Designing a minibinder against Candida riboflavin kinase

The target is riboflavin kinase from Candida, and the binder is a 66-residue protein with three helices. None of these binders has been made or assayed, so every structure and outcome is computed rather than measured.

Target sequence: MTVSNNTSVTYPIQQQATIIAGFGRGSSELGIPTANIPINTELNKLEPGIYYGWCKLIPLTAQCDEIKKRVDGKDVLFNHGNELTNEERDIFPMVMSIGWNPYYHNKDKTAEVHIIHKFQKNFYGSKIEYVVLGYIRPELNFDSIDELIDTINSDIEFAKSKLKSDEESGKEYFTK

Starting design: GLTKTQIKVMNEILDRAKEDLKKSSIDDYEDILSYYVMLADRSGLDPDEMEEIIEELKKEQIKASQ

Structure prediction before any mutation:
Amino acid sequence: MTVSNNTSVTYPIQQQATIIAGFGRGSSELGIPTANIPINTELNKLEPGIYYGWCKLIPLTAQCDEIKKRVDGKDVLFNHGNELTNEERDIFPMVMSIGWNPYYHNKDKTAEVHIIHKFQKNFYGSKIEYVVLGYIRPELNFDSIDELIDTINSDIEFAKSKLKSDEESGKEYFTK
Amino acid sequence: GLTKTQIKVMNEILDRAKEDLKKSSIDDYEDILSYYVMLADRSGLDPDEMEEIIEELKKEQIKASQ
Repeated sequence: MTVSNNTSVTYPIQQQATIIAGFGRGSSELGIPTANIPINTELNKLEPGIYYGWCKLIPLTAQCDEIKKRVDGKDVLFNHGNELTNEERDIFPMVMSIGWNPYYHNKDKTAEVHIIHKFQKNFYGSKIEYVVLGYIRPELNFDSIDELIDTINSDIEFAKSKLKSDEESGKEYFTK
Repeated sequence: GLTKTQIKVMNEILDRAKEDLKKSSIDDYEDILSYYVMLADRSGLDPDEMEEIIEELKKEQIKASQ
């Protein structure tokens, strides 16, 4: 029996997480890099869908490079964000995807942050501070790859429009 | 099972990945793989299975260019 619970999600949702190996592997050359993060209690309250906000990468300067396995067994170098330039450590717009991965048996939600900036190198194992400010859309089924790509681009433009691409607009969330 | 729409999108992803691999330098192959695996994930396909398939396309392209 489903009981209607009117507990609403209150924005902003602001938290830190460590970027883990996942899908989209942090590459920035041909697309928007993704930062897979662990689901947590606050994110688990979000209905599956696409959200927008701000994020900032925070290197773990005391951590040495290490090799970790992806879920597919492939080795990935974790540099913990220590190769990020000063510019790449600034505040950027982001789009967050909250969804289900139907191919994992535990049925856990997943969280992916798409950082709207082009990075030179991966940043696996860096911390990320993110601020979720609002909802864009539910999960959709796509009839073609062009529809999917158009929708991803539309999500990005929606996020930029809501966030006023001025970096000073995001600074009130990242003081201190 | 995949639906007819999912099979269509899967084949479109694979066709585009193969095209991009042919046009691009080997230095871009990991970025190409990451991009199309992300598209597969966002379309509801199994990203691990799609990565395995695209990885094989990458290997075939490297072999064909030698």

The binder's first helix lies along target residues 143–146. Its Thr5 and Lys8 meet Asp143, Val9 rests on Ser144, and Glu12, Ile13 and Arg16 gather around Ile145, with Arg16 also forming a salt bridge to Asp146. From the second helix, binder Leu39 sits against target Ile145, Leu148 and Ile149, while binder Ile32 and Tyr35 cover target Leu30. The third helix reaches target Phe23, Arg25 and Arg70. Each variant is built on the best design so far and compared with it.

1. Tyr35→Gln + Pro47→Phe changes binder residues that rest on target Leu30 and Phe23, respectively. Predicted binding is weaker, and the variant cannot be placed reliably on the target. Glutamine may cover a leucine less well than an aromatic ring does, or phenylalanine may be too bulky for the proline's place; the two effects cannot be separated.

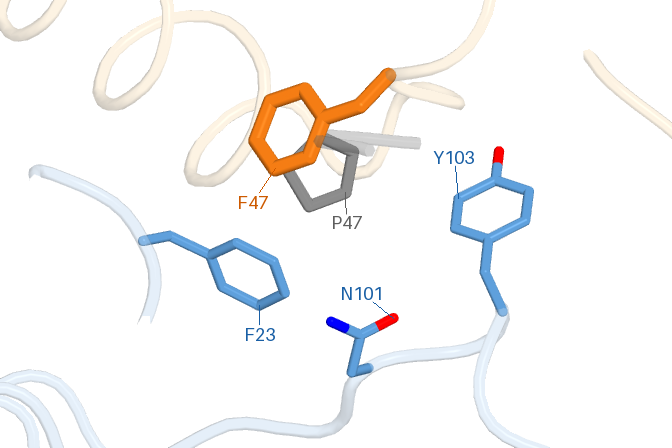
Pro47→Phe, overlaid on the earlier pose, with the old side chain gray, the new one orange, and target Phe23, Asn101 and Tyr103 blue. The close-ups each come from a single predicted structure, whose polar contacts are dashed; the description keeps to bonds found in a majority of the models.

2. Glu12→Phe + Glu51→Gln replaces two acidic binder residues. Glu12 lies against target Ser144 and Ile145 and hydrogen-bonds to the latter's backbone, while Glu51 pairs with target Arg25 and Arg70. The variant scores far below the starting design. No dependable pose emerges, perhaps because a phenylalanine side chain cannot make that hydrogen bond and glutamine cannot form salt bridges.

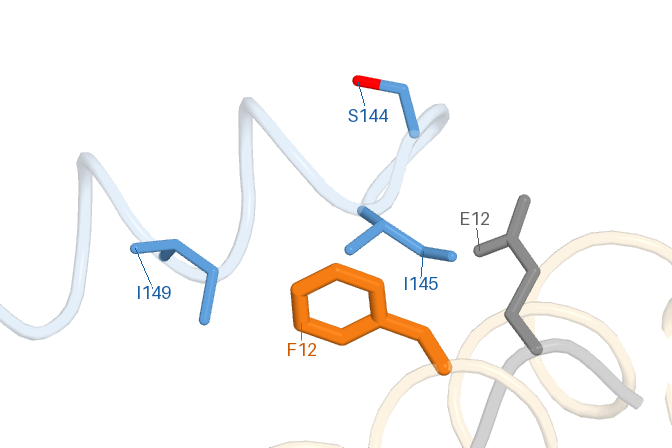
Glu12→Phe beside target Ser144, Ile145 and Ile149.

3. Thr5→Ser + Glu51→Lys trims the residue touching target Asp143 and reverses the charge facing target Arg25 and Arg70. This is expected to be a weaker binder. The binder shifts: Ser5 only grazes Asp143, Lys51 finds no lasting partner, and Ile32 leaves target Leu30. Repulsion between the lysine and the arginines is a plausible contributor.

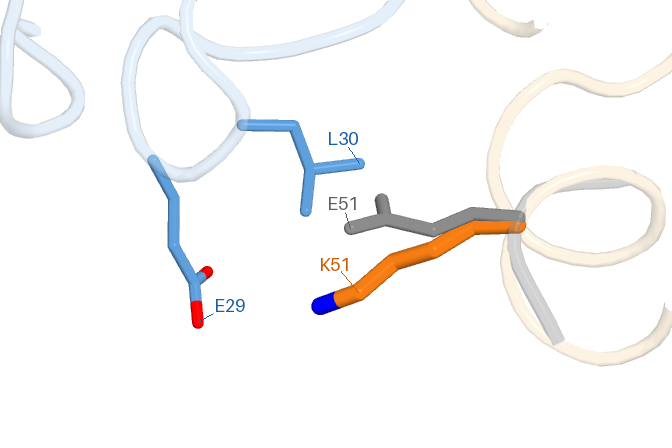
Glu51→Lys near target Glu29 and Leu30, with the old binder overlaid on the new pose.

4. Asp31→Tyr puts an aromatic ring where the second helix touches target Ser27. The edit is predicted to be harmful. Tyr31 merely brushes target Leu30, binder Ile32 loses its contact with that leucine, and binder Glu51 loses its salt bridge to target Arg25. The larger side chain seems to unsettle other contacts while adding little itself.

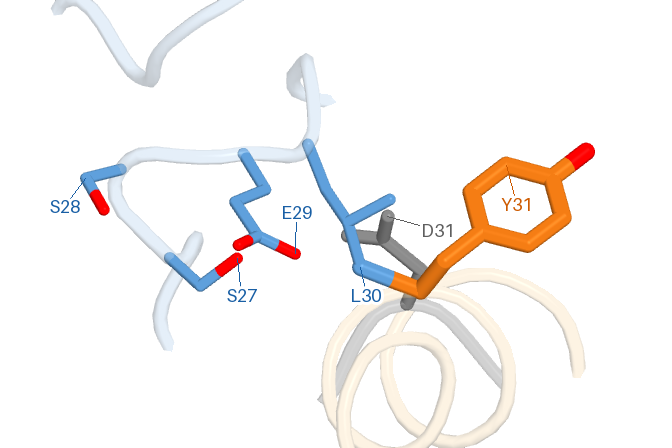
Asp31→Tyr beside target Ser27, Ser28, Glu29 and Leu30.

5. Lys58→Val changes a third-helix residue that has no persistent contact with the target. Predicted binding is much stronger, making this the best design so far. Val58 only skims target Val71, too little to explain the gain. Elsewhere, binder Asp28 and Asp31 form salt bridges to target Arg25 in place of binder Glu51. Binder Val9 gains target Ile145, while binder Arg42 leaves target Ile152. Removing a positive charge near target Arg70 may let the binder settle more favorably. Val58 is carried forward.

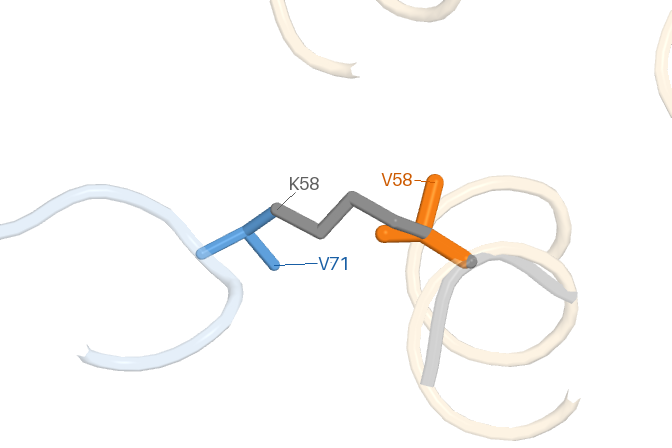
Lys58→Val near target Val71, with the old binder overlaid on the new pose.

6. Glu30→Leu replaces a second-helix residue that now lies against target Phe23 and Arg70. The variant scores far below the best design so far, and its placement is uncertain. Although leucine might suit a phenylalanine neighbor, a negative charge probably matters more beside this basic part of the target.

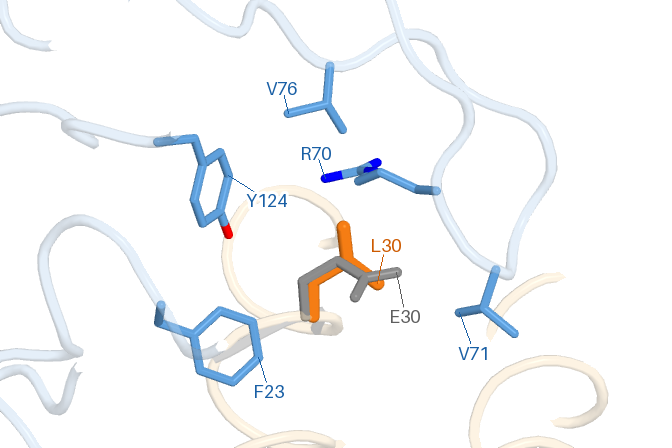
Glu30→Leu, overlaid on the earlier pose, near target Phe23, Arg70 and Tyr124.

7. Ile26→Arg + Glu30→Ile alters binder Ile26, whose backbone hydrogen-bonds to target Arg70, along with the glutamate on target Phe23 and Arg70. A much weaker binder is expected. Arg26 bonds to the backbone of target Asp72 and Ile30 keeps the glutamate's neighbors, but the binder moves, parting its Thr5 from target Asp143 and its Asp41 from target Asn101. Both edits make the binder less negative, which may disturb its seating.

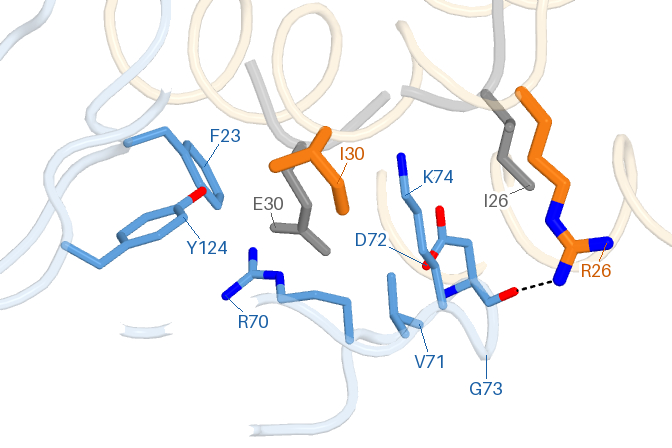
Ile26→Arg + Glu30→Ile near target Phe23, Arg70, Asp72 and Lys74.

8. Ile26→Tyr + Met38→Lys changes the same backbone partner of target Arg70, plus a methionine resting on target Ile152. Predicted binding is far weaker, with no trustworthy pose. Placing a charge against hydrophobic Ile152 could be costly, though the bulky tyrosine may also contribute.

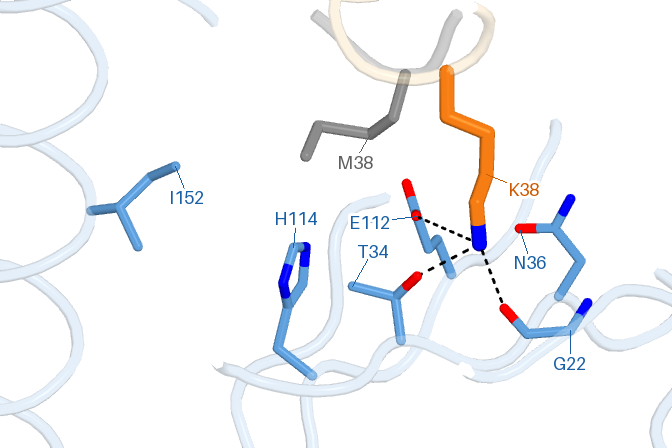
Met38→Lys near target Glu112, His114 and Ile152.

9. Thr5→Ser + Glu12→Gln edits the first helix, where Thr5 touches target Asp143 and Glu12 lies on target Ile145 and bonds to its backbone. The pair is predicted to be harmless, but brings no clear gain and is not kept. Ser5 hydrogen-bonds to Asp143 and Gln12 preserves the backbone bond, although binder Val9 and Arg42 lose some packing. Position 12 therefore appears to need hydrogen bonding more than charge.

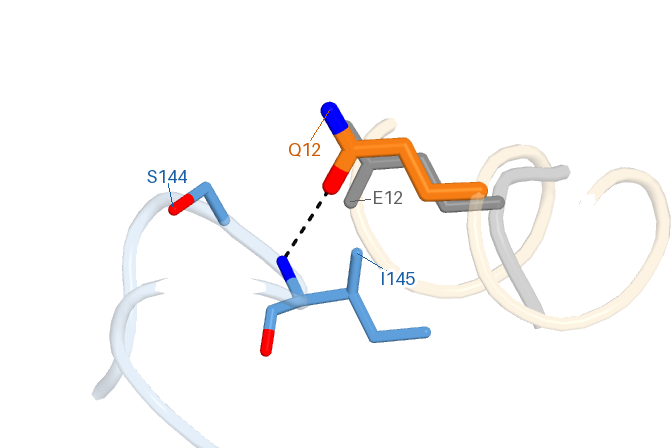
Glu12→Gln beside target Ser144 and Ile145.

10. Asp20→Asn + Asp27→Lys removes an aspartate that grazes target Leu30 and another that forms a salt bridge with target Lys74. The result scores far below the best design so far. Asn20 brushes target Glu29, Lys27 has no stable partner, and the binder shifts, losing contacts with target Asp143, Arg25 and Asn101. Charge reversal opposite Lys74 is a likely cause, though it is not tested alone.

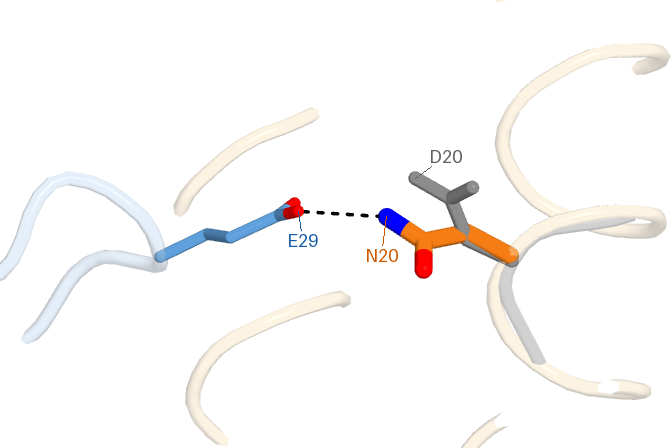
Asp20→Asn near target Glu29, with the old binder overlaid on the new pose.

11. Glu55→Val changes a third-helix residue lying against target Val71. Predicted binding is essentially unchanged, and the edit is dropped. Val55 touches target Val71 and Asp72, binder Glu30 gains a salt bridge to target Arg70, and binder Glu30 and Asp31 both reach target Tyr124. Added contacts evidently need not improve a design.

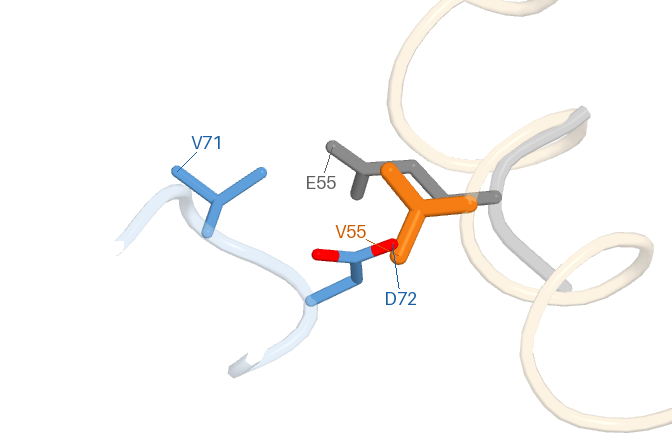
Glu55→Val beside target Val71 and Asp72.

12. Arg42→Asn shortens a second-helix residue that pairs with target Glu112, hydrogen-bonds to His114 and touches Leu148, though it also lies near the target's like-charged Arg137. The edit is predicted to be harmful. Asn42 rests on target Ile152 instead, and binder Asp41 loses hydrogen bonds to target Asn101 and Tyr104. Asparagine probably lacks the reach and charge to engage Glu112.

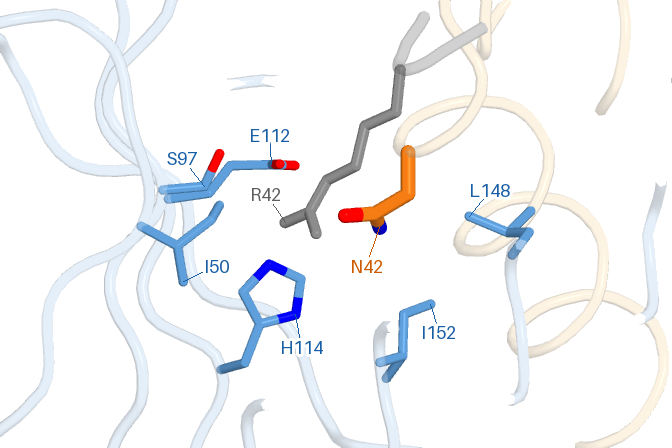
Arg42→Asn among target Glu112, His114, Leu148 and Ile152.

13. Asp31→Ile replaces an aspartate that now contacts target Phe23 and Gly26 and forms a salt bridge with target Arg25. This is expected to be a far weaker binder, and no reliable pose is found. Together with the tyrosine variant, it suggests that this target loop prefers a small polar or acidic partner to a hydrophobic one.

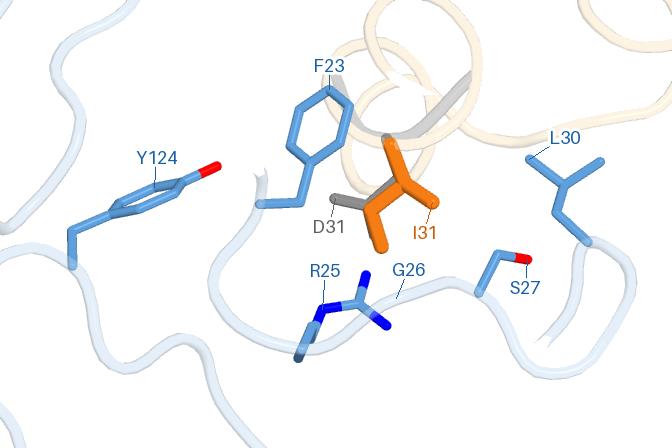
Asp31→Ile, overlaid on the earlier pose, near target Phe23, Arg25 and Gly26.

14. Asp46→Tyr enlarges a binder loop residue that leans on target Tyr103. The variant scores about level with the best design so far and is not kept. The binder shifts and Tyr46 meets target Tyr104. Contacts gained with target Phe23, Ile152 and Asp155 may offset those lost with Ile145, Arg25 and Asn101.

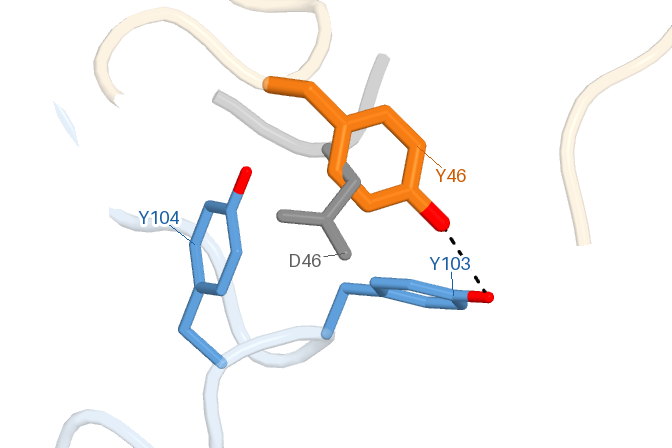
Asp46→Tyr beside target Tyr103 and Tyr104.

15. Glu30→Asp + Ser43→Ala shortens the acid on target Phe23 and Arg70 and removes the hydroxyl from a serine lightly touching target Ile145 and Leu148. Predicted binding is stronger, and both edits are kept. The contacts do not explain why: Asp30 has no lasting partner, Ala43 only grazes Leu148, and binder Asp31 loses its salt bridge to target Arg25. Alanine may stabilize the helix and suit its hydrophobic neighbors while aspartate preserves the charge, but neither edit can be credited alone.

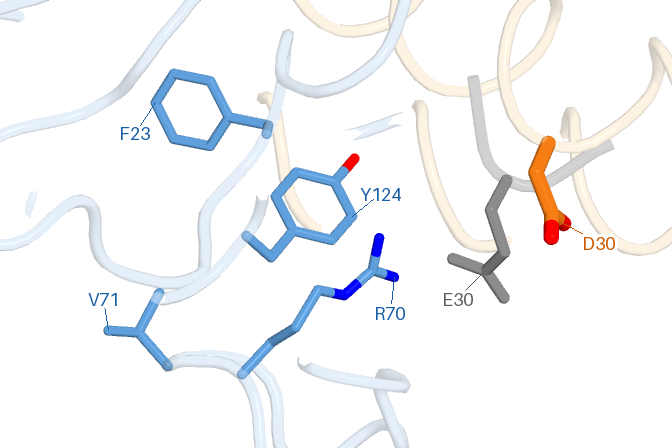
Glu30→Asp near target Phe23, Arg70, Val71 and Tyr124.

The best design overall carries Glu30→Asp + Ser43→Ala + Lys58→Val. It scores far above the starting design, and its interface is predicted with confidence.

Final design: GLTKTQIKVMNEILDRAKEDLKKSSIDDYDDILSYYVMLADRAGLDPDEMEEIIEELVKEQIKASQ

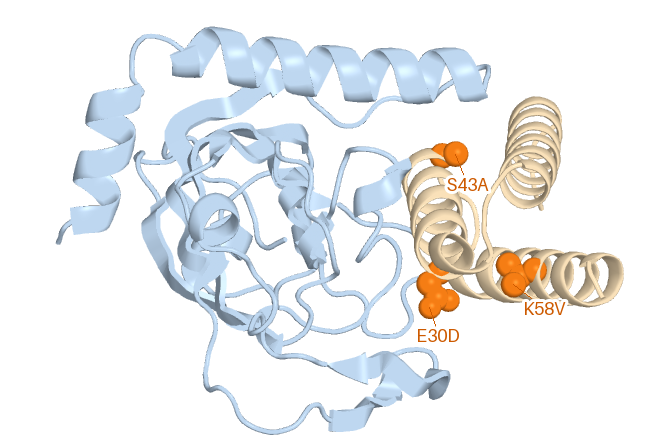
The final complex, with the target pale blue, the binder pale orange, and side chains that differ from the start as orange spheres.

The predictions favor a binder that covers target Ile145, Leu148, Ile149 and Ile152 with hydrophobic side chains, here Ile13, Met38 and Leu39, and sets Tyr35 against target Leu30. Polar contacts surround this core. Binder position 12 suits glutamate or glutamine, either of which bonds to the backbone of target Ile145. Binder Arg16 pairs with target Asp146, and binder Asp41 bonds to target Asn101 and Tyr104. At binder position 42, a long, positive arginine reaches target Glu112 and His114.

Toward target Arg25, Arg70 and Lys74, the predictions favor acidic residues at binder positions 27, 30 and 31, and valine over lysine at 58. They disfavor hydrophobic replacements at 30 and 31. Positive charges at 26, 27, 38 and 51 also look best avoided, and alanine fits at 43, although these readings all come from paired edits.